# Mutating a nanobody against thioredoxin

The target was thioredoxin from an unclassified Streptomyces.

Target sequence: MALLTVTDVSFDTEVLHASGPVALLFWAEWAGAAKLVRAHLETVSDEYADRLTPAVLDIDQNPGTLPRYEETAIPVLMFFRDGAVAGKRVGAQSEGQIREFLDSLL

Starting nanobody, numbered sequentially: QVQLVESGGGLVQAGGSLRLSCAASRSISSIWYVGWYRQAPGKQRELVADIIPRYPPDYADSVKGRFTIARDNAKNTAYLQMNSLKPEDTAVYYCNAILASENLEELWGQGTQVTVSS

Computed backbone of the complex, before any changes:
Amino acid sequence: MALLTVTDVSFDTEVLHASGPVALLFWAEWAGAAKLVRAHLETVSDEYADRLTPAVLDIDQNPGTLPRYEETAIPVLMFFRDGAVAGKRVGAQSEGQIREFLDSLL
Amino acid sequence: QVQLVESGGGLVQAGGSLRLSCAASRSISSIWYVGWYRQAPGKQRELVADIIPRYPPDYADSVKGRFTIARDNAKNTAYLQMNSLKPEDTAVYYCNAILASENLEELWGQGTQVTVSS
């Protein structure tokens, strides 16, 4: 399933003011672990299409958002609900770990 | 404790070929991610090629058509075939792998020098 592409400009509207939960992955092309998590999120997201919006933000093109949350490393998968971070996972994640993360927050 | 070991680097004349190998220091069950990176003196490390499950191999624009990444899951080994080498390919090449384990262990090799003379 295609992931929503979020930018520094669209973050407030598409994530903070979204009507439902957003699972946002911070990633970059040069980070193997981040690319792996992106692929896993794409696979898993079909199971959640009606309960959350799966999304990605490329930190090279959009360097302004991740620092707002005091994170300096990628990958980071953040779960947003009602404009706030309800949970996060740092580092490589399997499909199963992503499912556990999302299920625990939905 | 588990390490990746690169081999196959060395000195080669421009236009030549090298095949890099990357093997785990002990047996491992499977590899979810394999990537080759390189770092030239005074430059940042860059992605050269990688393989992710369900996706075709990916390559940096600078190496497309010249380099081929492959993996042999039975031998827990990854390869980078480098053809038509140029002096600008001179760098230390690193292998990176992420294992299909509950901890998603990430491994890096120590690097192998590739030097391409004009």
């Amino acid at each position: 399933m295609a992931l929503l592409t979020v930018t520094d400009v669209s973050f407030d509207t598409e994530v903070l003011h979204a009507s439902g939960p957003v699972a946002l992955l911070f990633w970059a092309e040069w980070a193997g672990a981040a690319k792996l998590v992106r692929a896993h999120l794409e696979t898993v997201s079909d199971e959640y299409a009606d309960r959350l919006t799966p999304a990605v933000l490329d930190i090279d093109q959009n360097p302004g958002t991740l620092p707002r949350y005091e994170e300096t490393a990628i990958p980071v998968l953040m779960f947003f609900r009602d404009g706030a971070v309800a949970g996060k996972r740092v580092g490589a994640q399997s499909e199963g770990q992503i499912r556990e993360f999302l299920d625990s927050l939905l | 404790q588990v390490q990746l070991v690169e081999s196959g680097g060395g000195l080669v004349q421009a236009g030549g070929s090298l095949r890099l190998s990357c093997a785990a220091s002990r047996s491992i069950s499977s590899i979810w991610y394999v990537g080759w990176y390189r770092q030239a003196p005074g430059k940042q490390r860059e992605l050269v090629a990688d393989i992710i499950p369900r996706y075709p191999p990916d390559y940096a624009d600078s190496v497309k058509g010249r380099f081929t990444i492959a993996r042999d899951n039975a031998k827990n080994t990854a390869y980078l075939q480098m053809n038509s080498l140029k002096p600008e390919d001179t760098a230390v090449y690193y292998c990176n792998a992420i294992l299909a384990s509950e901890n998603l262990e990430e491994l890096w090799g120590q690097g192998t020098q590739v030097t391409v003379s004009s």

All effects here are computational: structures and outcomes alike came from prediction, not experiment.

## CDR2 and its neighbours

The first variant changed binder Tyr55 to Val and Ile98 to Leu. Tyr55 had rested on target Ala39 and hydrogen-bonded to Glu42, while Ile98 lay against target Ala33 and Leu36. The starting design was predicted to be the better binder and remained the current lead. The variant could not be placed reliably, though valine would be unable to keep the side-chain hydrogen bond.

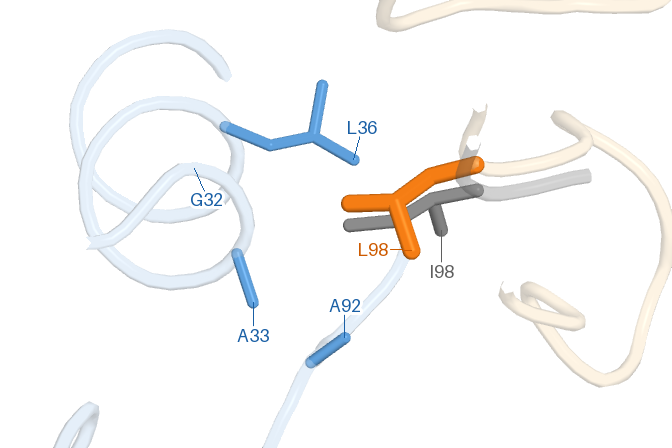
Ile98 to Leu near target Ala33 and Leu36, with the old side chain gray, the new one orange and target residues blue. These views use one predicted model apiece and draw its polar contacts as dashes; the text counts only contacts that most of the models share.

Next came Tyr33 to Phe and Ile52 to Leu, at binder positions touching target Gly32 and Lys35, respectively. Predicted binding hardly changed, and the lead was kept. Both contacts survived and Leu52 also reached target Leu36, suggesting that similar shapes served equally well.

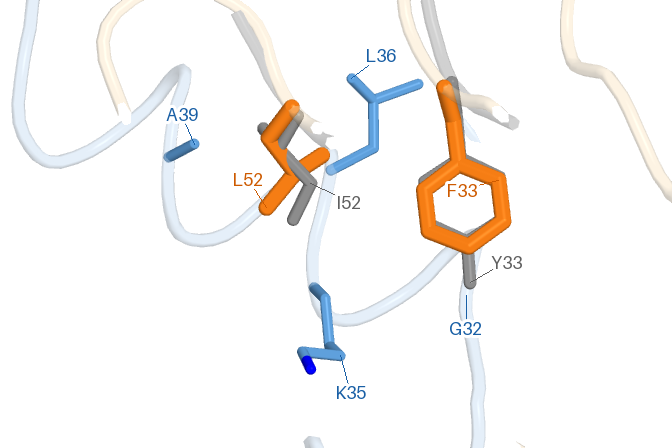
Ile52 to Leu and Tyr33 to Phe beside target Gly32, Lys35 and Leu36.

Asp50 to Pro was paired with Leu104 to Phe. Asp50 had formed a salt bridge with target Lys35, and Leu104 had covered the target loop of Ala92, Gln93 and Ser94. Modelled recognition was far poorer than in the lead. No dependable complex emerged, so lost charge, backbone strain and added bulk all remained possible causes.

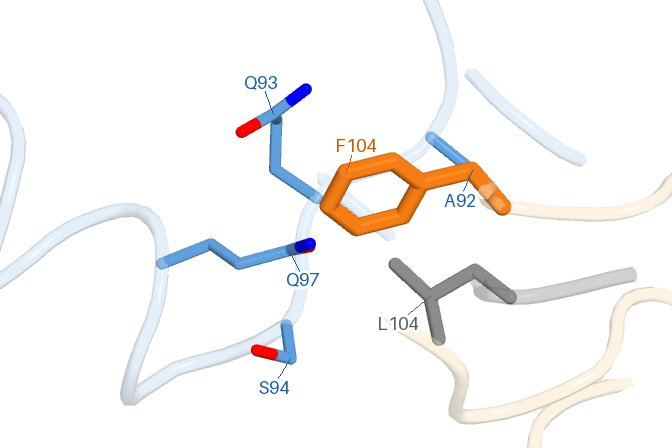
Leu104 to Phe, overlaid on the earlier pose, near target Ala92 to Ser94.

Asp50 to Asn and Arg54 to Ala altered the partners of target Lys35 and Glu95; Arg54 had also hydrogen-bonded to target Thr43. Modelled with the target, this variant seemed a far weaker binder. Its placement was uncertain, but neutralizing two salt bridges at once was a likely cause.

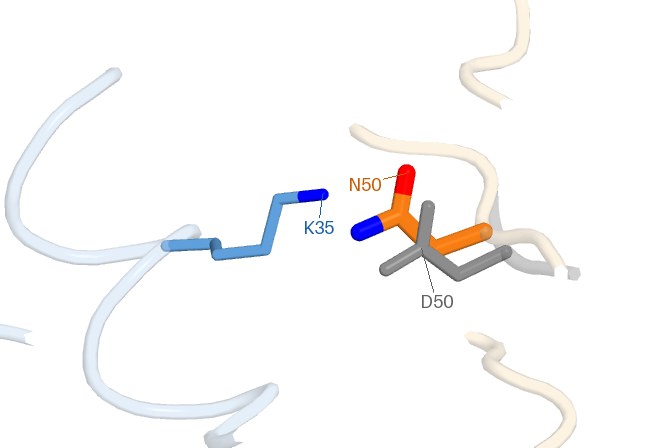
Asp50 to Asn beside target Lys35.

Trp32 to Thr came with Tyr55 to Arg. Trp32 had leaned on target Leu36 and His40, and Tyr55 had met target Ala39 and Glu42. The lead was predicted to be outperformed by a wide margin, and both mutations were carried forward. Thr32 only grazed target Leu36, whereas Arg55 lay on target Ala39, hydrogen-bonded to its backbone and to Thr43, and formed a salt bridge with Glu42. A long, positive side chain plausibly suited this acidic stretch of helix, although neither mutation was tested alone.

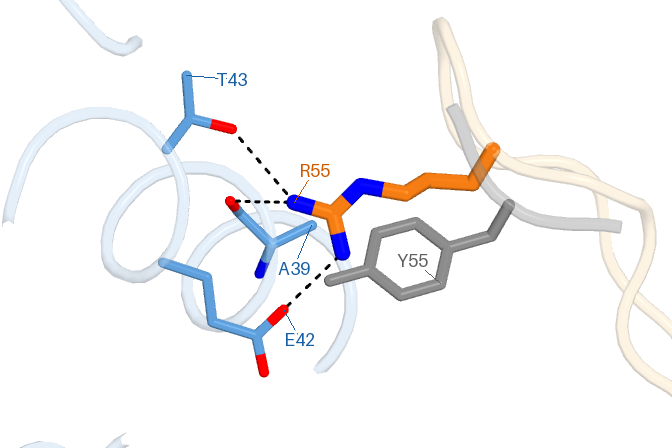
Tyr55 to Arg beside target Ala39, Glu42 and Thr43.

## CDR1 and the surrounding contacts

Tyr33 to Phe was then combined with Leu104 to Ile. In the current lead, Tyr33 touched target Gly32 and Leu36, and Leu104 spanned target Ala92 to Ser94. The pair left computed binding about the same and was not adopted. Phe33 kept both contacts, so the hydroxyl appeared dispensable. Ile104 retained only target Ala92, at no evident net cost.

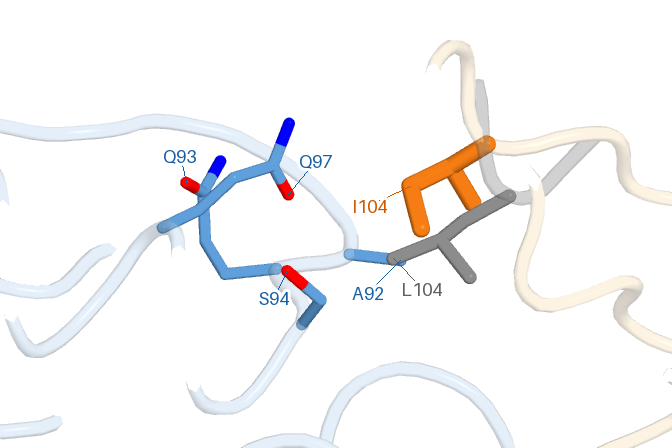
Leu104 to Ile near target Ala92, Gln93 and Ser94.

Another variant carried Thr32 to Phe, Ser101 to Gly and Glu102 to Tyr. Thr32 had brushed target Leu36, and the others had no lasting contacts. Predicted recognition was poorer than in the lead. Phe32 pressed against target Leu36, Gly101 stayed free and Tyr102 just reached target Gln97. These contacts did not explain the decline.

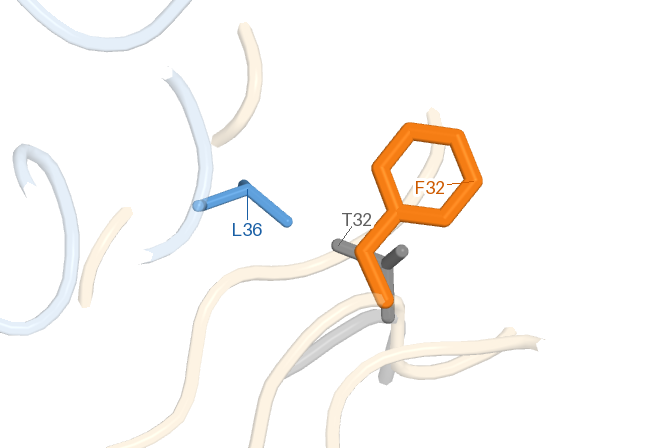
Thr32 to Phe beside target Leu36.

Tyr33 to Met, Arg55 to Thr and Asn96 to Lys followed. Tyr33 had covered target Gly32 and Leu36, Arg55 had engaged target Ala39, Glu42 and Thr43, and Asn96 had skimmed target Gly32. In the model, this variant appeared far weaker. No reliable arrangement was found; losing the arginine's reach and charge may have contributed, as may losing the ring or introducing lysine.

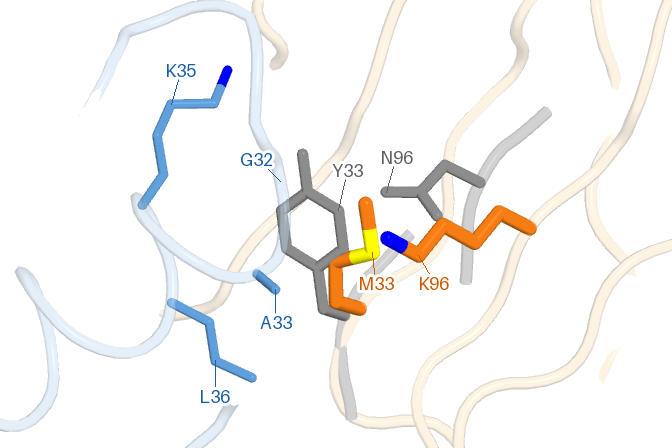
Tyr33 to Met and Asn96 to Lys near target Gly32 and Leu36.

Asp58 to Glu was tried with Leu104 to Val. Asp58 had paired with target Lys35 close to the like-charged Glu29, and Leu104 had lain along target Ala92 to Ser94. The lead was predicted to remain the better binder. Glu58 kept both charged neighbours, Val104 reached only target Ala92, and binder Leu47 lost contact with target Lys35. Isoleucine had been tolerated at 104 with the same reduced contact, so that loss alone seemed an insufficient explanation.

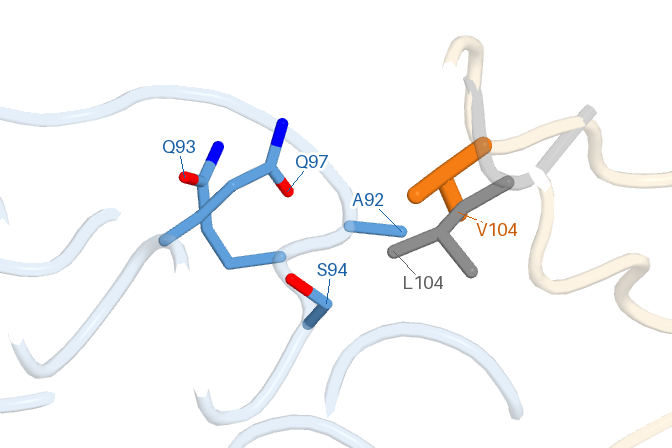
Leu104 to Val near target Ala92, Gln93 and Ser94.

Tyr33 to Gln and Arg54 to Gln replaced the ring over target Gly32 and Leu36 and the salt-bridge partner of target Glu95. They hurt predicted binding severely. Gln33 still touched target Leu36 and hydrogen-bonded to the Gly32 backbone, but Gln54 scarcely met target Glu95, and binder Ile52 left target Ala39. The new hydrogen bond apparently could not offset the combined loss of ring and charge.

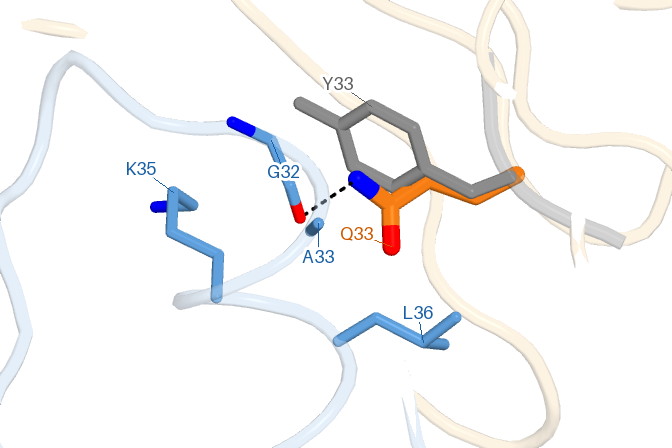
Tyr33 to Gln near target Gly32 and Leu36.

The next mutations were Tyr33 to Trp, Arg55 to Ser and Leu104 to Phe, at positions facing target Gly32 and Leu36, the helix around Glu42, and the Ala92 loop, respectively. Computed recognition fell far below that of the lead. Without a trustworthy pose, crowding by larger rings could not be distinguished from loss of the salt bridge.

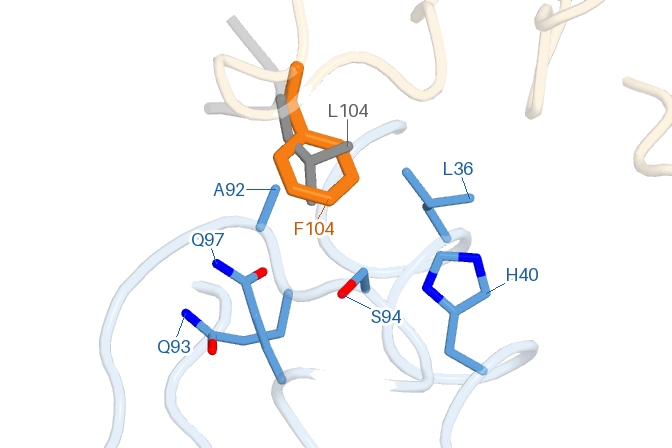
Leu104 to Phe with target Leu36, His40 and Ala92 to Ser94.

Thr32 to Phe and Asp58 to Glu were then combined, altering a glancing contact with target Leu36 and a salt bridge with target Lys35. The modelled variant seemed a weaker binder. Phe32 settled on target Leu36, and Glu58 still paired with target Lys35 near Glu29. The contacts offered no clear reason, although each mutation had already appeared in an unfavorable variant.

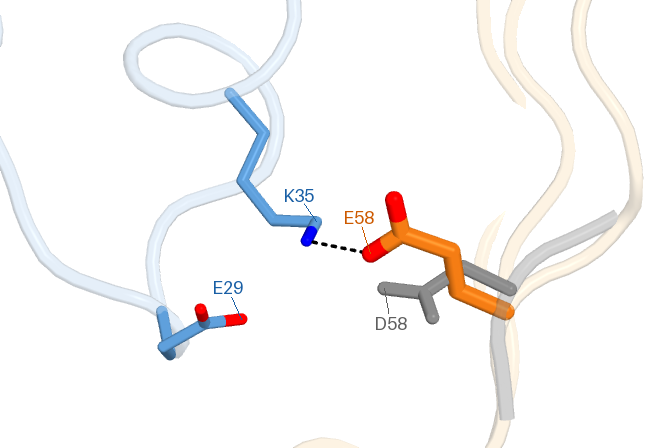
Asp58 to Glu beside target Glu29 and Lys35.

Tyr33 to Asp, Ile52 to Thr and Leu104 to His came together. Tyr33 had contacted target Gly32 and Leu36; Ile52, target Lys35, Leu36 and Ala39; and Leu104, the target's Ala92 loop. The lead was predicted to bind far better. The variant's position was unresolved, but making these packing residues more polar probably weakened the hydrophobic contact.

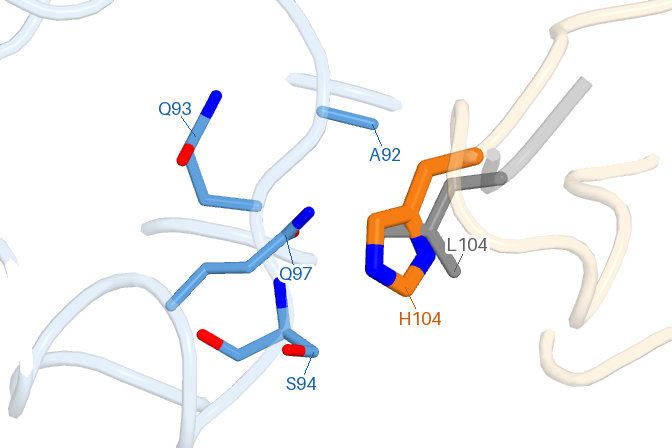
Leu104 to His, overlaid on the earlier pose, near target Ala92 to Ser94.

## CDR3 and the edges of the interface

Ala100 to Gly, Glu102 to Tyr and Glu105 to Thr changed binder residues that had no persistent target contact. They helped predicted binding, and this variant became the current lead. Tyr102 lay against target Gly96 and Gln97, made backbone hydrogen bonds with Ser94 and Gln97, and hydrogen-bonded to target Glu100. Gly100 and Thr105 stayed free, while Thr32 sat more firmly on target Leu36. Because Tyr102 had made little contact in an earlier variant, its fit probably depended on context, perhaps the flexibility of Gly100. Shedding negative charge near an acidic helix may also have helped.

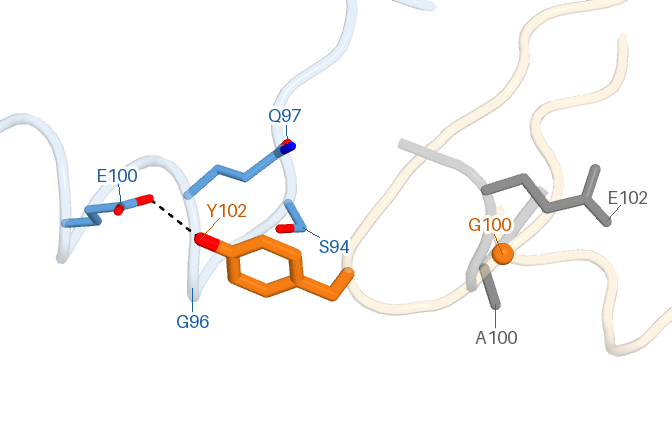
Glu102 to Tyr and Ala100 to Gly, with the old binder overlaid on the new pose, near target Ser94, Gly96, Gln97 and Glu100.

Arg55 to Leu was paired with Leu104 to Lys. Arg55 had held target Ala39 and Glu42, and Leu104 had covered target Ala92 to Ser94. Predicted recognition was far poorer than in the lead. Leu55 only brushed target Ala39, Lys104 kept target Ala92 and Ser94, and packing against target Glu29, Trp30 and Lys35 diminished. The missing salt bridge was a likely contributor, though lysine at a packing position could also have mattered.

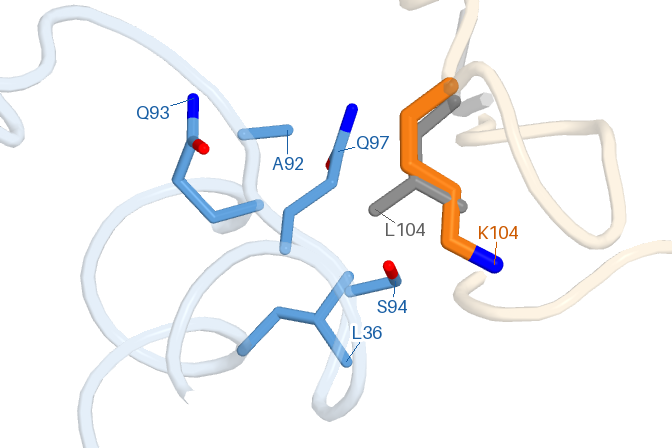
Leu104 to Lys near target Ala92, Gln93 and Ser94.

Thr32 to Phe was next joined by Leu99 to Ile and Ser101 to Gly. Thr32 had rested on target Leu36, Leu99 had no stable partner, and Ser101 had grazed target Ser94. The modelled variant appeared weaker. Phe32 reached target Leu36 and His40, while contacts at 99 and 101 were unchanged. Among other shifts, binder Ile52 gained contact with target Leu36 and Tyr33 lost it. Every variant containing Phe32 had fared worse, suggesting, without proving, that bulk there was unhelpful.

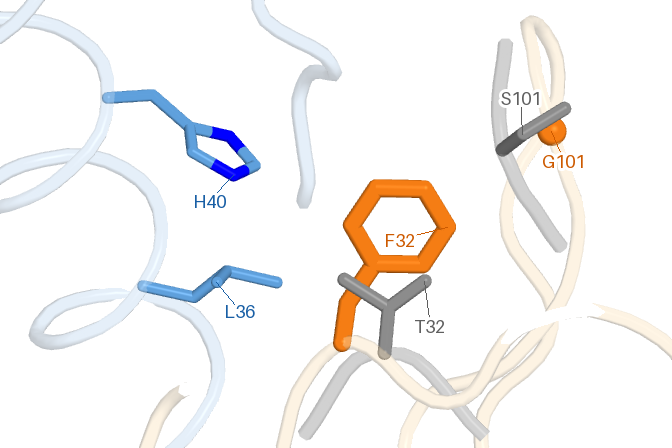
Thr32 to Phe and Ser101 to Gly, with target Leu36 and His40.

Ile31 to Val accompanied Ser101 to Gly. Ile31 had no regular contact, and Ser101 lightly touched target Ser94. The pair made no appreciable difference to predicted binding, and the lead was kept. Both positions stayed peripheral, which probably explained the tolerance, although binder Arg45 and Glu106 gained hydrogen bonds to the target backbone.

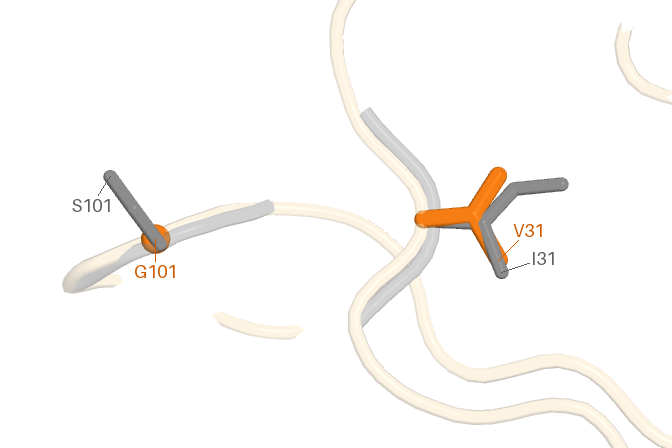
Ser101 to Gly and Ile31 to Val, with no target residue near enough to draw.

## The whole interface

The best design carried Trp32 to Thr, Tyr55 to Arg, Ala100 to Gly, Glu102 to Tyr and Glu105 to Thr, and was predicted to bind far better than the start.

Final sequence: QVQLVESGGGLVQAGGSLRLSCAASRSISSITYVGWYRQAPGKQRELVADIIPRRPPDYADSVKGRFTIARDNAKNTAYLQMNSLKPEDTAVYYCNAILGSYNLTELWGQGTQVTVSS

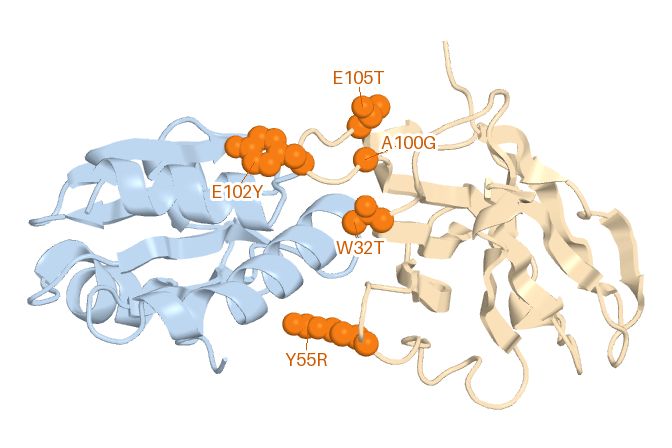
The final complex, with the target pale blue, the binder pale orange and mutated side chains as orange spheres.

The predictions favored complementary charges in CDR2: Arg54 and Arg55 facing target Glu95 and Glu42, and Asp50 and Asp58 facing target Lys35. Around these, they favored Tyr or Phe at binder position 33 and aliphatic side chains at 52 and 98 against the target helix from Gly32 to Ala39, supported by framework Tyr37 and Leu47. In CDR3, Leu or Ile at 104 suited the target's Ala92 loop, and Tyr102, accompanied by Gly100 and Thr105, suited the helix around target Gln97.

They disfavored variants that removed the salt bridges, placed Phe at 32 or Glu at 58, replaced the ring at 33 with a polar chain, or put aromatic or charged residues at 104. Because mutations always came in groups, each single-position preference remained an inference.